Student: A histidine stands out in the helical site on this target, a bacterial HPt domain-containing protein. The target's sequence is: MASLSSEPRITAPALDRPIDLVHLSRVAFGDRALEREVLGLFMRQSAIQLDRLKGARTAQTFGVAAHTLKGSALGIGAQHVAIIAAEAEALAGQHDTAEAFEVLARLEARVAESHLYISQLLAGGH

The binder is a nanobody, and both chains are numbered sequentially. Its starting sequence is: QVQLQESGGGLVQPGGSLRLSCAASGFTVRFASIGWFRQAPGKEREFVAASSGLGGSTNYADSVKGRFTISTDNAKNTVYLQMNSLNSGDTAVYYCAANFLAADASPNEELYDYWGQGTQVTVSS

Predicted structure:
């Protein structure tokens, strides 16, 4: 059954969503204005930290950026991003290797996925 | 626009008290870890205290435990540092800083991306 065209597309199971909406509601105390603020903060933070990861020249810079992104993702329920950010954090000592570049490519994909989903939520009046 | 503005610094005698304020705009302090750091002349910046709205936790440097208290007024979107029993070792510029969406009250300044301008605290007789 198709949803009404004006409604957000929340047909996927909660475990498959880029953002755990139950967790988001809990963090924002069910307040929609606060939910929108948290989503906006994550979009800003994740973009910044992904750029830092891609440009990192030291293990320390890479590790701090991965840690920050992991923490932010966990904080709002962005579990797909959090999982890959944790992998990146573990590779900080190998930040300039093919393995690290592969993890960053997967991380970039999950961040892009989360940004698209968040944009749909914000446009749809979630 | 994210901004952090410290206030409440000044000159105080040893044993005295001050309350510093960190007024935030552009975000809700509940969704961040807010840390206080200080830098004395000729020294490296050091951690003082932090609190996280998401994690509900606080953290204090050993040198200030029992004398300093961090607290939050969500209605004013402001974090406070109450400083009691001040001594000359507390003389420094005090900064507040924010780490968005952090659940821990980390002492690692590298995790804090947004910083205020600082407020001077001077303890002298």

What holds them together?

Tutor: Every structure and binding effect here is inferred by computation, not observed. That histidine, the target's H67, lies against the binder's L111. The binder's F31 and L101 cover a hydrophobic patch around the target's L41, while binder T28 and D113 make polar contacts. Each trial is compared with the template, meaning the best design so far.

Student: What comes of E to P at position 109?

Tutor: Predicted affinity is essentially unchanged, so the template stays. Neither glutamate nor proline keeps a steady contact with the target at this CDR3 position. The binder's L111 picks up the target's V64, with no clear benefit.

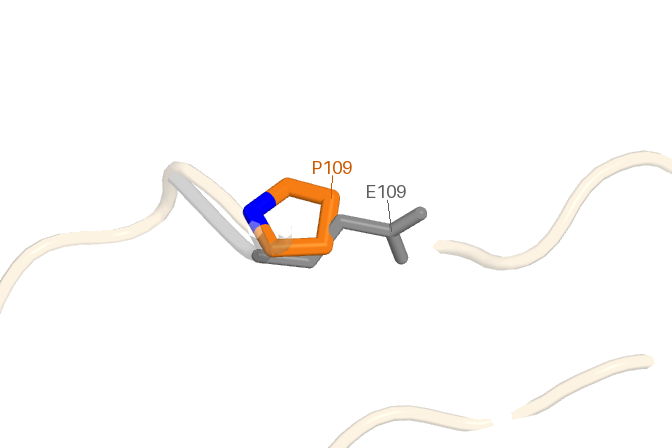
E to P at position 109, with no target residue near enough to draw; close-ups show the old side chain in gray, the new in orange and target residues in blue. Throughout, dashed lines are the polar contacts of just the one model drawn; the text follows the consensus of the predictions, so the two can differ.

Student: And F to Y at position 31?

Tutor: It underperforms badly in silico and is dropped. In CDR1, F31 nestles against the target's V27, L34, E37, V38 and L41, whereas the tyrosine variant cannot be placed reliably. The added hydroxyl probably lacks room or a hydrogen-bond partner in these mostly greasy surroundings.

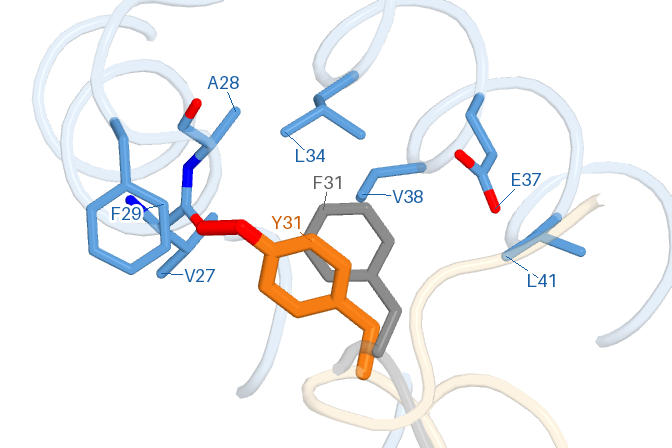
F to Y at position 31, with target V27, L34, E37, V38 and L41 among the residues drawn.

Student: Suppose we combine L to W at position 101 with D to L at position 113.

Tutor: The modelled interaction gets much weaker, and neither replacement is kept. Both lie in CDR3. L101 fits against the target's L41, F42, S72 and I76, while D113 hydrogen-bonds to its Q49 and forms a salt bridge with its R52. The variant has no dependable pose. Tryptophan may be too bulky, and leucine cannot make those polar bonds, but the blame cannot be divided.

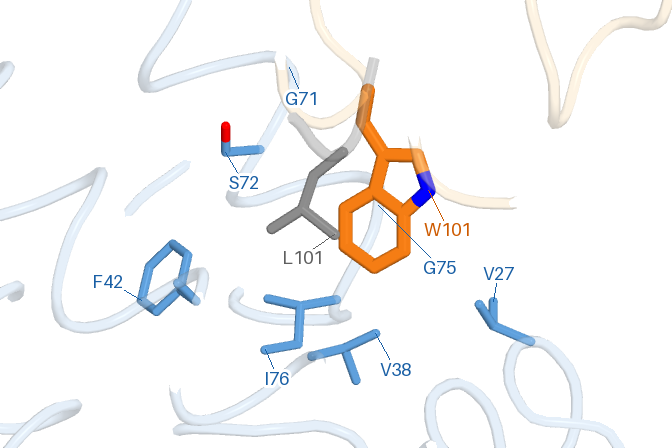
L to W at position 101, shown near target residues including V38, F42, S72 and I76.

Student: How does F to Y at position 100 fare?

Tutor: It is expected to reduce affinity, so we leave it behind. F100, in CDR3, rests on the target's L41, and its backbone hydrogen-bonds to the target's S72. With tyrosine, the binder's placement is uncertain. Perhaps the longer, more polar ring fits poorly beside L41.

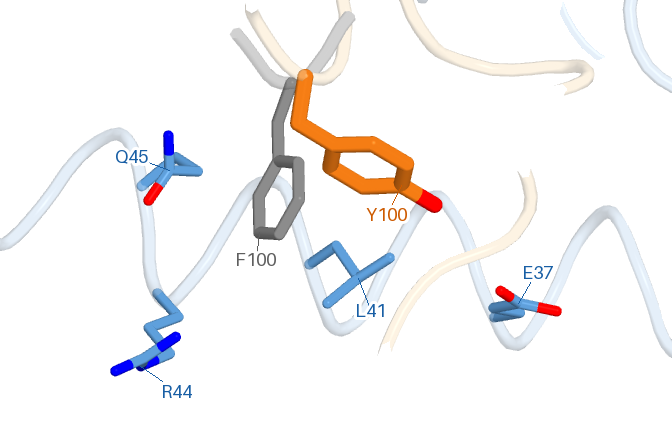
F to Y at position 100, beside target E37, L41, R44 and Q45.

Student: What about T to W at position 28?

Tutor: Predicted binding diminishes sharply, and the template stands. This CDR1 threonine hydrogen-bonds to the target's E37 through both backbone and side chain. No trustworthy complex emerges with tryptophan, whose large ring plausibly cannot sit where a compact side chain does.

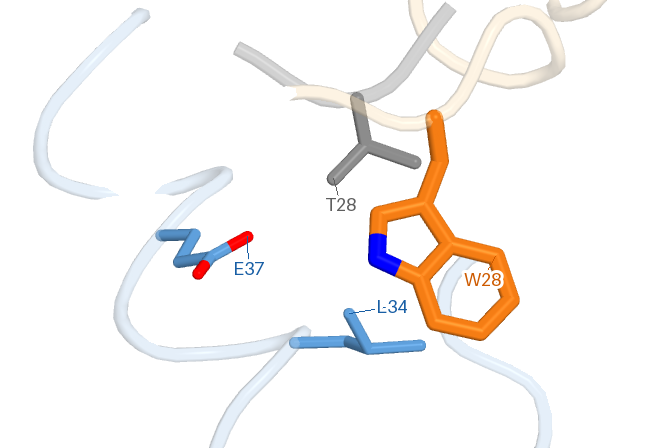
T to W at position 28, with target L34 and E37.

Student: Does L to M at position 111 matter?

Tutor: It performs about equally in silico and is not adopted. In CDR3, leucine touches the target's H67, and methionine reaches V64 as well. The binder's N99 also gains a hydrogen bond to the target's Q45. Extra contacts evidently need not add up to a better design.

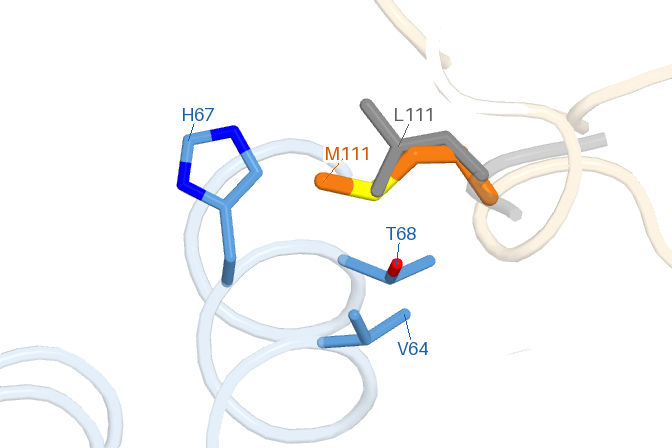
L to M at position 111, with target V64, H67 and T68.

Student: What happens with D to L at position 104?

Tutor: A large loss of affinity is predicted, so aspartate stays. D104 has no lasting target contact in this template, yet the leucine variant finds no convincing pose. The contacts don't explain that; the aspartate may help shape CDR3 or favor exposure to water.

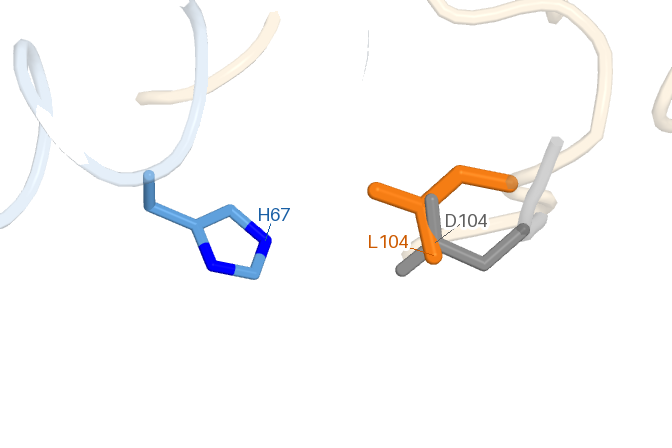
D to L at position 104 near target H67, with the variant laid onto the earlier design's pose.

Student: And L to R at position 54?

Tutor: The modelled interaction weakens greatly, and the replacement is discarded. L54, in CDR2, only grazes the target's V27, and with arginine the binding arrangement is unresolved. A long, charged side chain may be unwelcome at this nonpolar edge, though so faint a contact is thin evidence.

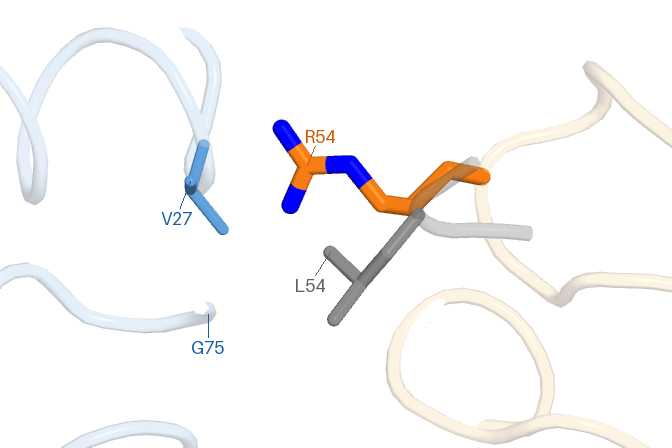
L to R at position 54 near target V27 and G75, with the variant laid onto the earlier design's pose.

Student: How about L to M at position 101, alone?

Tutor: It underperforms in silico, so leucine remains. Leucine's fit against the target's L41, F42, S72 and I76 gives way to an uncertain pose. Methionine is hydrophobic too, but unbranched and more flexible, which suggests that shape matters here as well as greasiness.

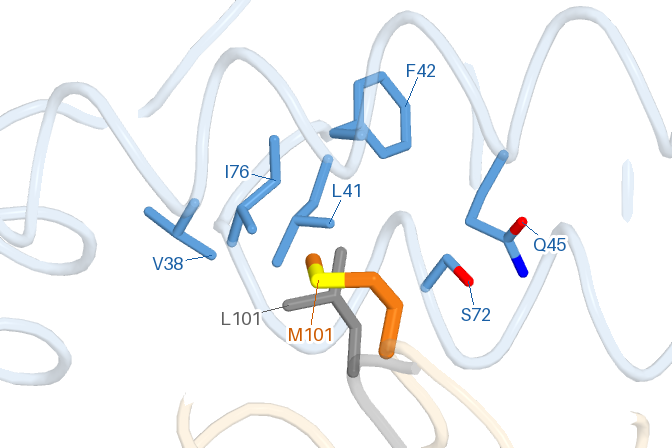
L to M at position 101, among target V38, L41, F42, Q45, S72 and I76.

Student: What follows from S to T at position 57 together with F to L at position 100?

Tutor: The pair is predicted to boost binding greatly, and this becomes the template. Position 57, in CDR2, makes no steady target contact with either residue. L100 lightly brushes the target's L41, R44, Q45 and I48, in place of phenylalanine's firmer contact with L41 and backbone bond to S72.

Other contacts shift too. The backbone of binder G26 now hydrogen-bonds to target R44, binder R30 moves from target F29 to L34, and binder L54 meets target G75. Binder T28 loses its hydrogen bonds to target E37. A smaller residue at 100 may let the loops settle differently, which would fit tyrosine's poor showing, but neither replacement is tested alone.

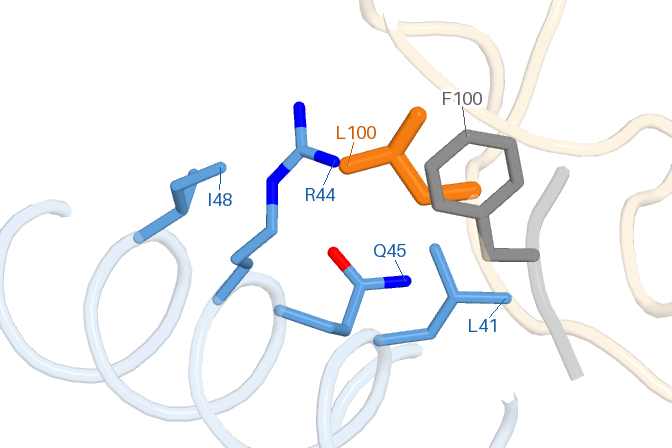
F to L at position 100, with target L41, R44, Q45 and I48.

Student: What does A to G at position 102 do?

Tutor: It is expected to enhance affinity and is carried forward. Neither residue holds a steady target contact, but the CDR3 neighbors gain some: L101 against the target's Q45, and A103 against its G71. Binder L54 loses touch with target V27. Glycine's backbone freedom probably helps the loop lie closer to the helices.

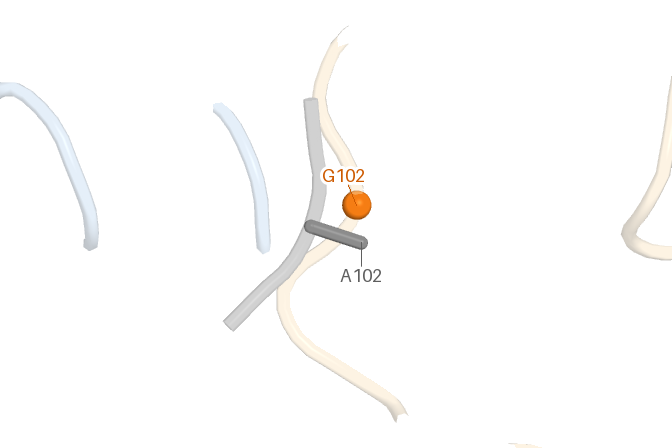
A to G at position 102, with no target residue close enough to be drawn.

Student: Now take L to Q at position 101 with D to S at position 104.

Tutor: This variant underperforms by a wide margin in silico, and the template is unchanged. By now L101 contacts the target's L41, F42, Q45, S72 and I76, with backbone hydrogen bonds to Q45 and S72, and D104 hydrogen-bonds to the target's H67. The variant has no credible pose. Glutamine brings polarity to a hydrophobic patch, and serine may be too short to reach the histidine. Either or both could be responsible.

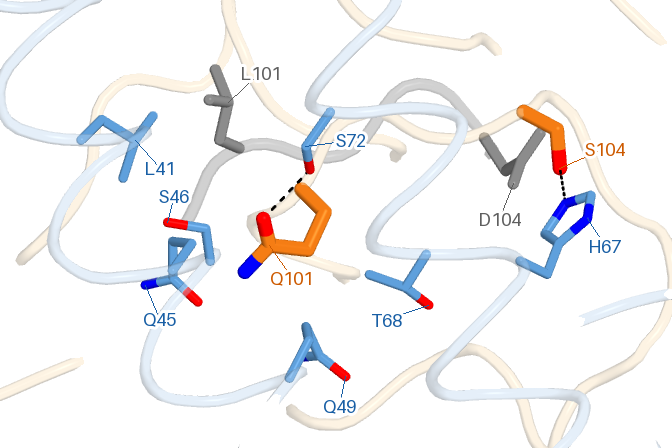
L to Q at position 101 and D to S at position 104, with target residues including L41, Q45, H67 and S72.

Student: And L to Y at position 111?

Tutor: The modelled interaction gets stronger, giving a new template. Leucine here only skims the target's V64 and T68, while tyrosine lies firmly against both. A broad ring seems to cover this helix face better than a slimmer chain, although methionine's neutral result comes from an earlier template.

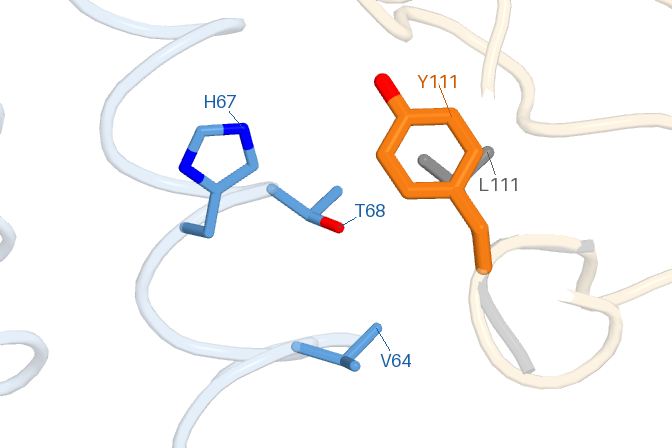
L to Y at position 111, with target V64, H67 and T68.

Student: What is the effect of T to N at position 28?

Tutor: It is predicted to diminish binding, so threonine is retained. In this template T28 leans against the target's E37, and asparagine hydrogen-bonds to it instead. That bond may not repay the cost of shedding water or losing threonine's snug fit. Along with tryptophan, this points to a preference for something compact.

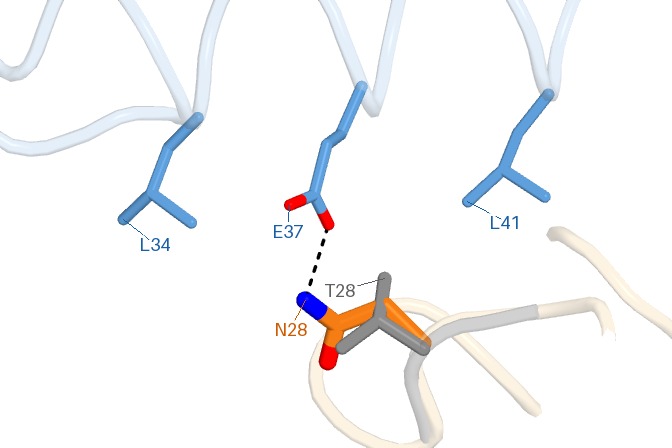
T to N at position 28, with target L34, E37 and L41.

Student: How does Y to F at position 114 turn out?

Tutor: Expected affinity holds level, and tyrosine stays. Both rings rest against the target's I48 from the end of CDR3, so the hydroxyl appears to contribute little.

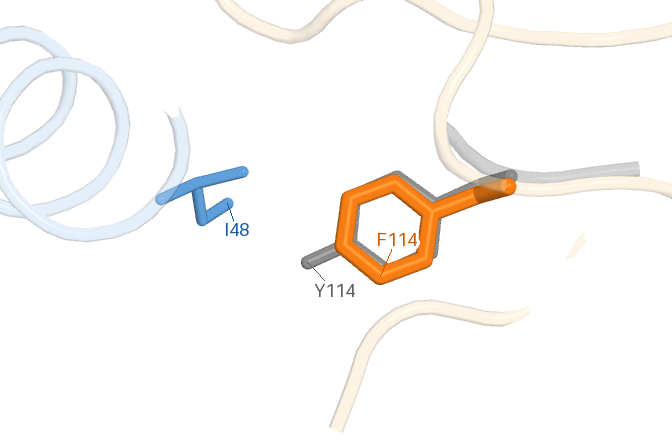
Y to F at position 114, beside target I48.

Student: Which design is best overall?

Tutor: The one carrying S to T at position 57, F to L at position 100, A to G at position 102 and L to Y at position 111. It far outperforms the start in silico, and its interface is predicted with confidence. Its sequence is: QVQLQESGGGLVQPGGSLRLSCAASGFTVRFASIGWFRQAPGKEREFVAASSGLGGTTNYADSVKGRFTISTDNAKNTVYLQMNSLNSGDTAVYYCAANLLGADASPNEEYYDYWGQGTQVTVSS

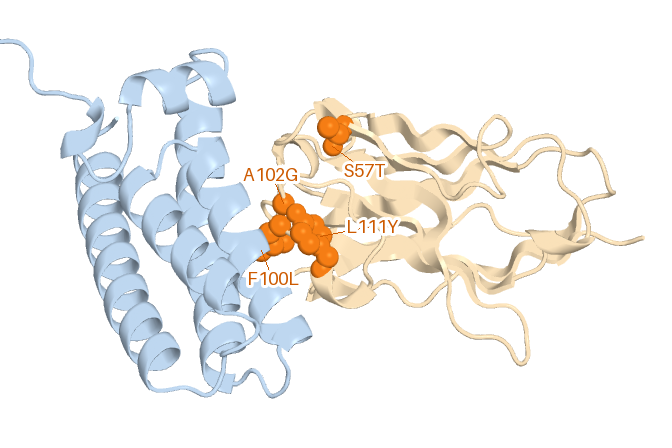
The whole final complex, with the target pale blue, the binder pale orange and side chains that differ from the start as orange spheres.

Student: So what does this target want from a binder?

Tutor: The predictions favor a closely fitted hydrophobic core: binder F31 against target V27, L34, V38 and L41, and binder L101 against target L41, F42, Q45 and S72. Nearby, they favor compact threonine at 28, glycine at 102, and leucine at 100, tested only with threonine at 57. Tyrosine at 111 suits the target's V64 and T68, and either tested ring at 114 suits its I48.

Polar contacts frame that core in the model: binder D104 with target H67, binder D113 with target Q49 and R52, and binder E110 with target R52 and T61, though position 110 is never varied.

The predictions argue against adding a hydroxyl to the rings at 31 or 100, tryptophan or asparagine at 28, arginine at 54, leucine at 104, and giving up leucine at 101, even for methionine.